# Reshaping a nanobody interface against an SgcJ/EcaC family oxidoreductase

The target was a bacterial SgcJ/EcaC family oxidoreductase, or possibly one domain of it. The binding site spanned helix, strand and loop residues and mixed hydrophobic side chains with polar and charged ones.

Target sequence: MSETKEAGVRAAIQAFHKAFDDGFTGPAEYATEDWNHINPYGGRDRGREATLKTVRQVHQTFLKGTTDTIEDMDIRFATTDVAVATVISVMSPFTSPDGVKHGVERHIRTFVVTKRGDRWLIMQDHNTTIVDLSR

Starting nanobody sequence: EVQLVESGGGLVQPGGSLRLSCAASGFNVSNLDASWVRQAPGKGLEWVSYISSDSSKINYADSVKGRFTISRDNSKNTLYLQMNSLRAEDTASYYCARFPRYNPYKAVWGQGTLVTVSS

Modelled complex:
Amino acid sequence: MSETKEAGVRAAIQAFHKAFDDGFTGPAEYATEDWNHINPYGGRDRGREATLKTVRQVHQTFLKGTTDTIEDMDIRFATTDVAVATVISVMSPFTSPDGVKHGVERHIRTFVVTKRGDRWLIMQDHNTTIVDLSR
Amino acid sequence: EVQLVESGGGLVQPGGSLRLSCAASGFNVSNLDASWVRQAPGKGLEWVSYISSDSSKINYADSVKGRFTISRDNSKNTLYLQMNSLRAEDTASYYCARFPRYNPYKAVWGQGTLVTVSS
Repeated sequence: MSETKEAGVRAAIQAFHKAFDDGFTGPAEYATEDWNHINPYGGRDRGREATLKTVRQVHQTFLKGTTDTIEDMDIRFATTDVAVATVISVMSPFTSPDGVKHGVERHIRTFVVTKRGDRWLIMQDHNTTIVDLSR
Repeated sequence: EVQLVESGGGLVQPGGSLRLSCAASGFNVSNLDASWVRQAPGKGLEWVSYISSDSSKINYADSVKGRFTISRDNSKNTLYLQMNSLRAEDTASYYCARFPRYNPYKAVWGQGTLVTVSS
């Protein structure tokens, strides 16, 4: 039954979003050492250490106090040890450094989650801001 | 040793003026956008003003519009904030940031300069 491995993948992704809301102050135990992080502007950090340096800075500055709440999570397994998850989340308002005010935004994020020993760990995340051009 | 250093803060009476400077060293800022941000005691960051790398786009927060003027001198790697008609609510630490337009996650931040507006 896949519920146990699905629970492990959900736990890693939930830990990521908890870390987001806490400003990424912890050691990122939900992620691999070689974690790649792609932000909504297309910037990429390679490695857990580089990712934490970048995300901590933005969460101490223009993203301080923001939350990113999971709205939907779809998990599929590419192999017994690799999952690809698609998460839609709702981010609280912020003002970016150029002065643009962002209201509540929806984001869609792909997570690649891999099993390492008994734990499921995020090895990559890629975030895209959902833009509604029809309105 | 990439650095942004703010200066020009201090104590000023309401209605007074100050000019803040933000000097960059160790990197070229000519292609970077810039902003001033402030943090009042016990409060979060508040964006104040923005100027694009070529100075063609300038924005202000409503709370400072008409009183503050942002400018830059790329030949001196320096950003300025002229603050006129200061009010007690302008009391804050003022920080400058320099960033690529298309990746603000890579902003360089200064350490701040304190402005106190008090009778």

Residues were numbered sequentially along each chain, not by an antibody convention. All structures, gains, losses and neutral effects were computational estimates rather than measurements. Each step altered the best design so far, and substitutions were carried forward only where stated.

## 1. Positions 50 and 105

Changing tyrosine 50 to asparagine and tyrosine 105 to threonine likely disfavored complex formation strongly. In the binder's CDR2 loop, Tyr50 had rested against target Asp98, while Tyr105 in CDR3 had contacted target Asn39, Tyr41, Thr54, Val58 and Phe62. No reliable complex emerged, perhaps because small polar groups could not replace the rings.

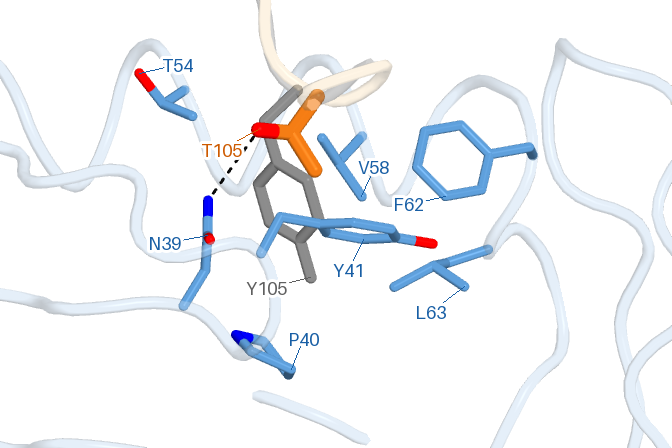
Tyrosine 105 (old side chain, gray) to threonine (new, orange), with target residues (blue) including Tyr41, Val58 and Phe62. Dashes in these pictures mark polar contacts in a single prediction; a bond that most other predictions lack is treated as absent in the text.

## 2. Position 102

The binder was altered from tyrosine 102 to arginine, and its predicted grip loosened. Both side chains only grazed target Tyr41, so the contacts did not explain the loss.

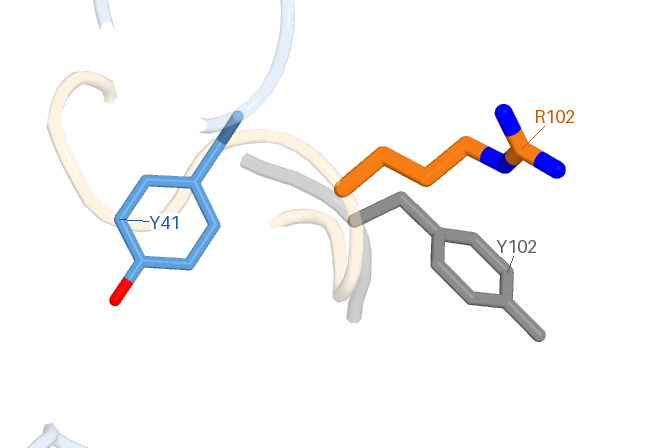
Tyrosine 102 to arginine, with target Tyr41.

## 3. Positions 35, 99 and 102

Changing serine 35 to arginine, phenylalanine 99 to arginine and tyrosine 102 to phenylalanine gave, by the model's reckoning, a much weaker binder. Ser35 in CDR1 had hydrogen-bonded to the backbone of target Pro97, and Phe99 had lain against target Pro97 and Asp98. The variant could not be placed confidently, possibly because long, charged side chains crowded that target loop.

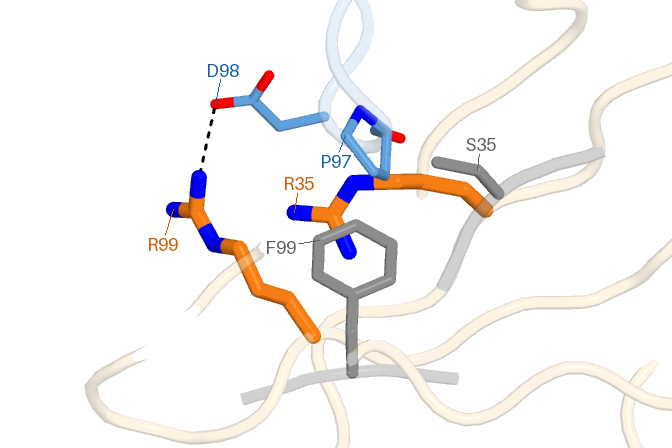
Serine 35 and phenylalanine 99 each to arginine, with target Pro97 and Asp98.

## 4. Position 105

For predicted binding, tyrosine 105 to phenylalanine was detrimental. Without its hydroxyl, the ring still met target Tyr41, Val58 and Phe62, but traded Asn39 and Thr54 for Leu63 and Pro97. The hydroxyl may have suited the site's polar edge in this design.

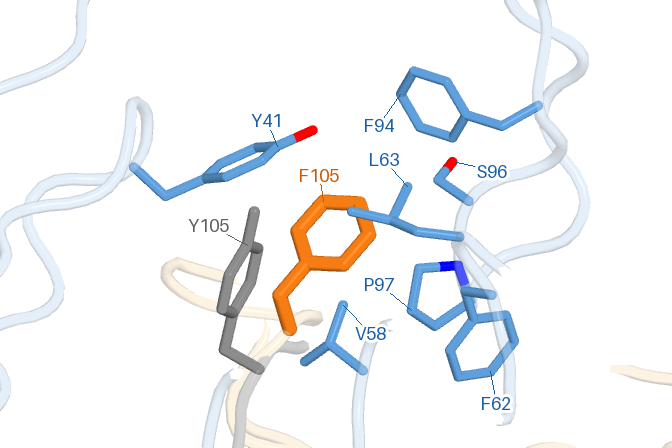
Tyrosine 105 to phenylalanine, with target Tyr41, Val58, Phe62, Leu63 and Pro97.

## 5. Positions 99, 102 and 105

Changing phenylalanine 99 to arginine, tyrosine 102 to glutamate and tyrosine 105 to asparagine likely hindered complex formation severely. No dependable binding geometry remained. Removing the rings that had covered target Pro97, Val58 and Phe62 was a plausible cause, although no substitution was isolated.

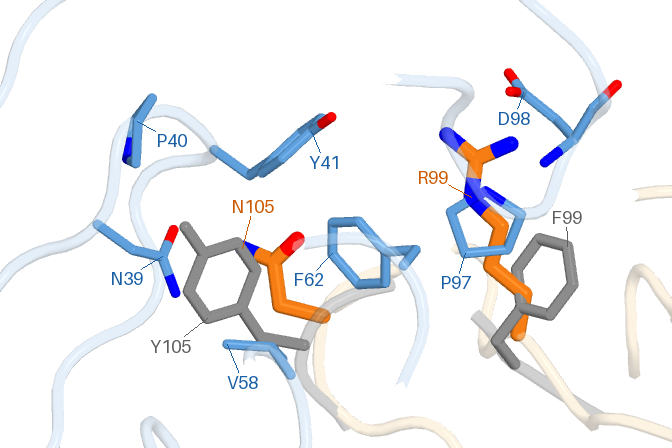
Tyrosine 105 to asparagine and phenylalanine 99 to arginine, overlaid on the earlier pose, with target Tyr41, Phe62, Pro97 and Asp98.

## 6. Position 103

The substitution of asparagine 103 to aspartate tightened the binder's predicted grip. Asn103 had only brushed target Asn39, Tyr41 and Gly43, whereas Asp103 hydrogen-bonded to Asn39 and settled against Gly43. The similarly sized carboxylate probably made a better acceptor for the target's amide. Asp103 was carried forward.

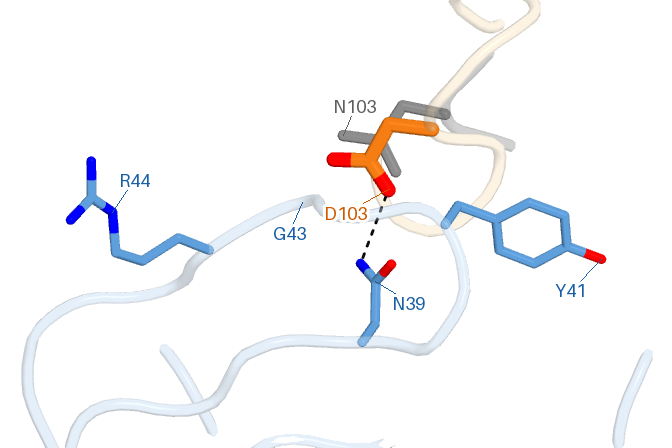
Asparagine 103 to aspartate, with target Asn39, Tyr41, Gly43 and Arg44.

## 7. Position 35

The serine 35 to tryptophan variant was computed to bind more weakly than the best design so far. The indole contacted target Phe62 and Pro97, and binder Asn59 gained a hydrogen bond to the backbone of target Asp98. These additions apparently did not repay the loss of serine's bond to the Pro97 backbone.

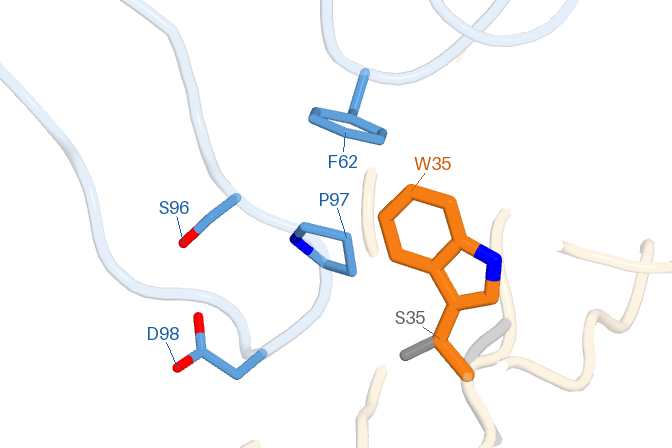
Serine 35 to tryptophan, with target Phe62, Ser96, Pro97 and Asp98.

## 8. Positions 105 and 106

Together, tyrosine 105 to phenylalanine and lysine 106 to proline were highly detrimental to modelled binding. Lys106 had formed a salt bridge with target Asp45. Proline removed that charge and may have distorted the loop presenting the neighboring ring, but the complex was too uncertain to tell.

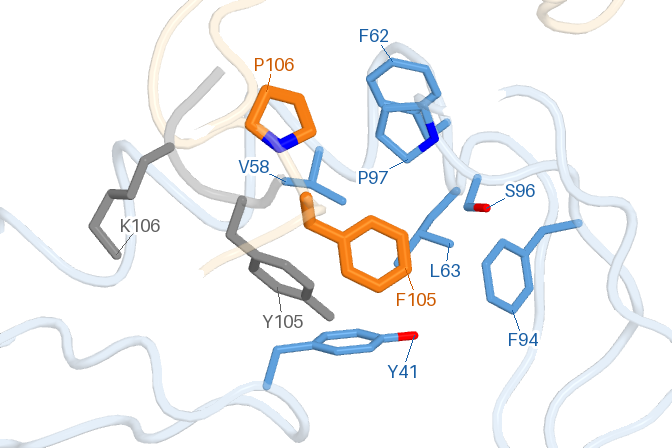
Tyrosine 105 to phenylalanine and lysine 106 to proline, with target Tyr41, Val58 and Phe62.

## 9. Positions 106 and 107

Changing lysine 106 to arginine and alanine 107 to glutamine likely favored complex formation. Arg106 kept the salt bridge to target Asp45 and added hydrogen bonds to target Thr54 and the Arg44 backbone, as arginine's several donors allow. Ala107 had bonded through its backbone to target Gln57; Gln107 instead bonded to Thr61 and leaned on Phe62. Binder Tyr105 lost a contact with target Pro40. Either substitution could have supplied the gain, and both were kept.

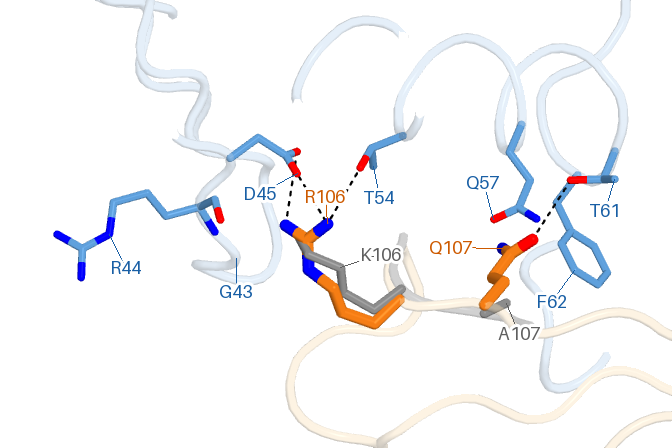
Lysine 106 to arginine and alanine 107 to glutamine, with target Arg44, Asp45, Thr54, Thr61 and Phe62.

## 10. Positions 102 and 105

The binder was changed from tyrosine 102 to arginine and from tyrosine 105 to phenylalanine. Its predicted hold loosened greatly. Position 102 still only skimmed target Tyr41, while Phe105 kept target Tyr41 and Val58 but gave up Asn39 and Thr54 without finding new partners.

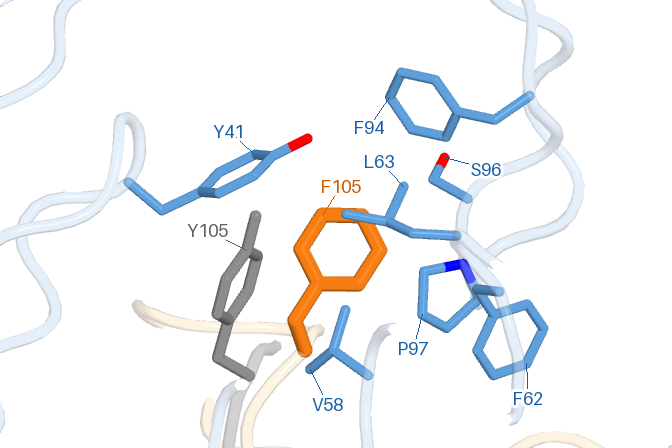
Tyrosine 105 to phenylalanine, with target residues including Tyr41 and Val58.

## 11. Positions 102, 105 and 107

Combining tyrosine 102 to arginine, tyrosine 105 to phenylalanine and glutamine 107 to phenylalanine gave a stronger predicted binder than the best design so far. All three were carried forward. Phe107 lost glutamine's bond to target Thr61, but lay against Gln57, Phe62 and Pro97 and restored the backbone bond to Gln57. Phe105 now reached target Leu63, Phe94, Ser96 and Pro97 besides Tyr41 and Val58, while Arg102 stayed peripheral. Among other adjustments, binder Leu45 met target Phe62, and Asp103 shifted its packing from target Gly43 to Tyr41.

Only Phe107 distinguished this variant from that of step 10, so it accounted for the reversal, perhaps by helping Phe105 settle into the hydrophobic patch.

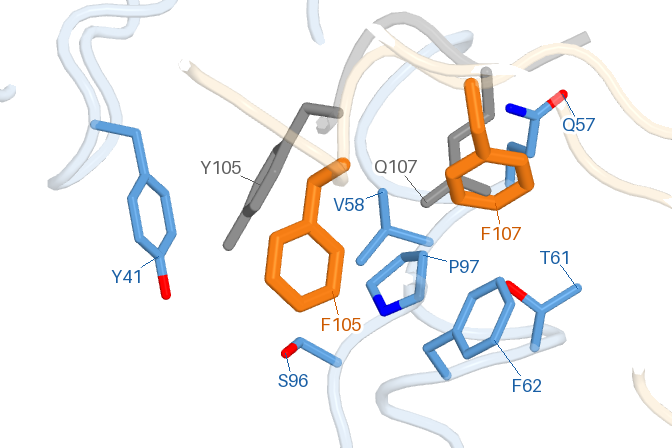
Tyrosine 105 and glutamine 107 each to phenylalanine, with target Tyr41, Gln57, Phe62 and Pro97.

## 12. Position 50

For predicted binding, tyrosine 50 to leucine was roughly neutral, and tyrosine stayed. Both residues rested against target Asp98, suggesting that this contact did not require an aromatic ring.

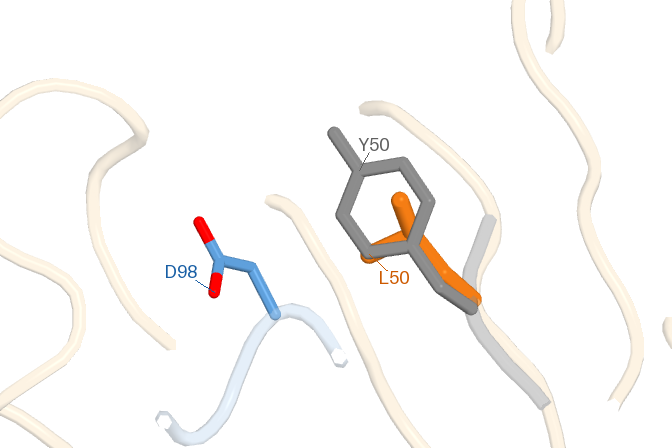
Tyrosine 50 to leucine, with target Asp98.

## 13. Positions 103, 104 and 107

Changing aspartate 103 to asparagine, proline 104 to leucine and phenylalanine 107 to tryptophan likely disfavored association greatly. Asn103 still bonded to target Asn39 but left Tyr41, which Leu104 picked up. Trp107 exchanged target Gln57 for Thr61, and binder Phe105 lost target Ser96. Lost charge, lost proline rigidity or excess bulk could each have contributed.

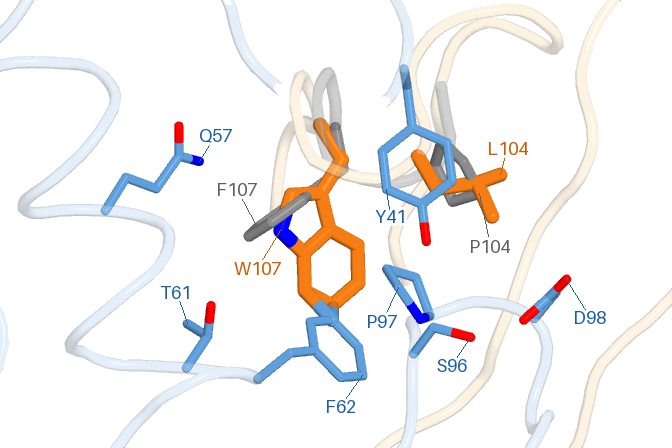
Phenylalanine 107 to tryptophan and proline 104 to leucine, with target Tyr41, Gln57, Thr61 and Pro97.

## 14. Positions 35, 102 and 105

Altering serine 35 to asparagine, arginine 102 to phenylalanine and phenylalanine 105 to valine sharply loosened the modelled grip. No trustworthy arrangement was found. Valine was probably too short to span the patch from target Tyr41 to Phe94, and asparagine may have disturbed the bond to target Pro97.

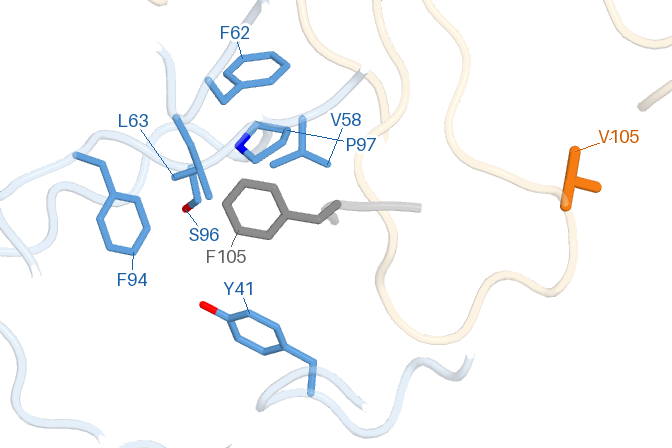
Phenylalanine 105 to valine, overlaid on the earlier pose, with target Tyr41, Val58, Leu63 and Phe94.

## 15. Position 55

By the model's estimate, the serine 55 to glycine variant bound about as well as the best design so far. Neither residue made lasting contact with the target from this CDR2 position, and serine stayed.

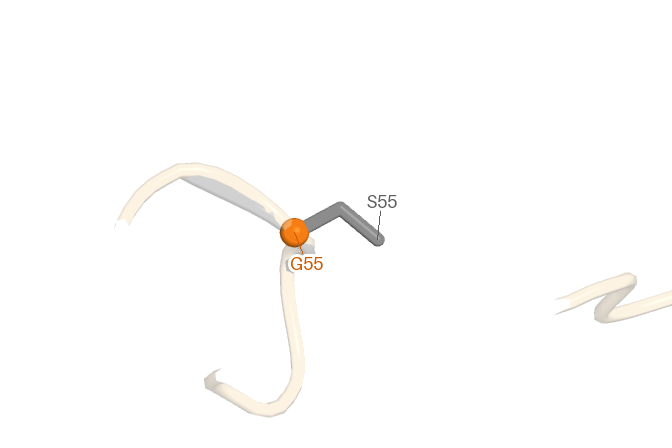
Serine 55 to glycine, with no target residue near enough to draw.

## 16. Position 99

Phenylalanine 99 to lysine was very detrimental to predicted binding. The ring had covered target Pro97 and Asp98, and lysine yielded no reliable complex despite the nearby acid. As the arginine variants had hinted, this loop seemed to need a flat nonpolar partner more than an opposite charge.

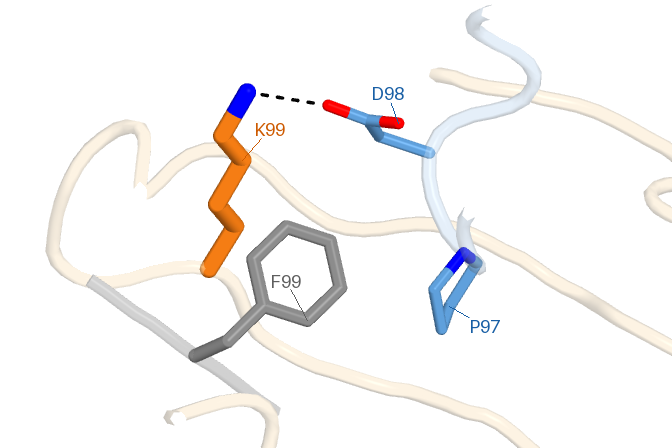
Phenylalanine 99 to lysine, with target Pro97 and Asp98.

## 17. Positions 35 and 105

Changing serine 35 to tryptophan and phenylalanine 105 to leucine likely impaired complex formation severely. Trp35 replaced serine's hydrogen bond with packing against target Thr61, Phe62 and Pro97. Leu105 gained target Asn39 and Phe62 but lost Leu63, Phe94, Ser96 and Pro97. The binder shifted, pulling its framework Val37 and Leu45 off target Phe62, and new hydrogen bonds to the target loop apparently did not compensate.

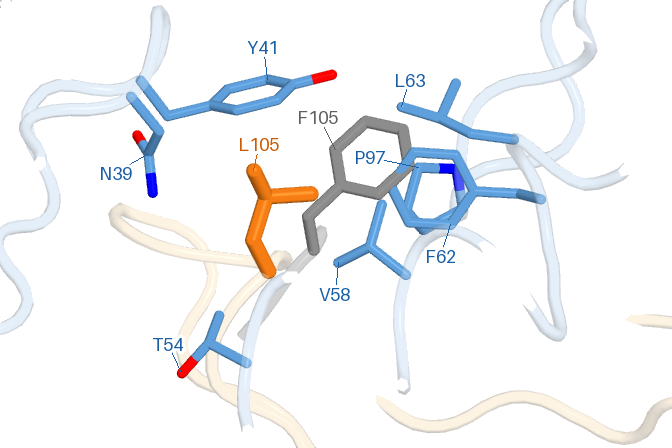
Phenylalanine 105 to leucine, with target Asn39, Tyr41, Val58 and Phe62.

## The final design and the target's preferences

The best design came from step 11 and was predicted to bind far better than the start, with a confidently modelled interface. Its new residues, all in CDR3, were Arg102, Asp103, Phe105, Arg106 and Phe107.

Final sequence: EVQLVESGGGLVQPGGSLRLSCAASGFNVSNLDASWVRQAPGKGLEWVSYISSDSSKINYADSVKGRFTISRDNSKNTLYLQMNSLRAEDTASYYCARFPRRDPFRFVWGQGTLVTVSS

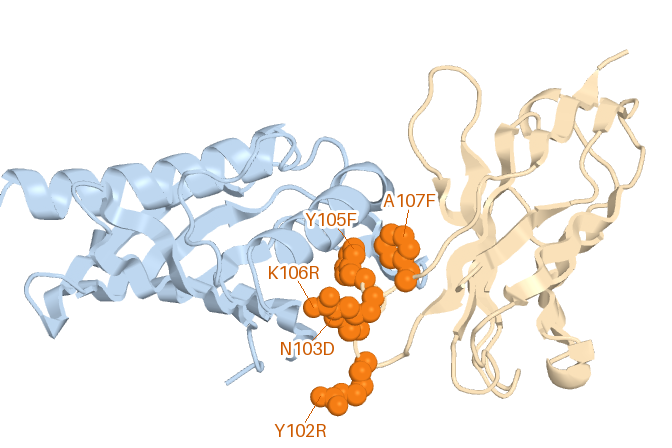
The final complex, with the target pale blue, the binder pale orange and side chains that differ from the start as orange spheres.

The predictions favored aromatic rings at binder positions 99, 105 and 107, gathered around target Pro97 and the hydrophobic surface near Val58 and Phe62. Phe105 fared well only alongside Phe107; otherwise tyrosine was preferred. At the polar edge, the favored designs offered an acceptor at 103 for target Asn39 and a positively charged donor at 106 for target Asp45. Small, polar Ser35 bonded to the target's Pro97 backbone, while framework Val37, Leu45, Trp47 and Trp109 supplied surrounding packing. Position 50 tolerated leucine and 55 tolerated glycine, and Arg102 showed no benefit of its own.

The predictions argued against bulk at 35 and positive charge at 99. Less directly, since the evidence came from combined substitutions, they also argued against nonaromatic residues at 105 and proline at 106.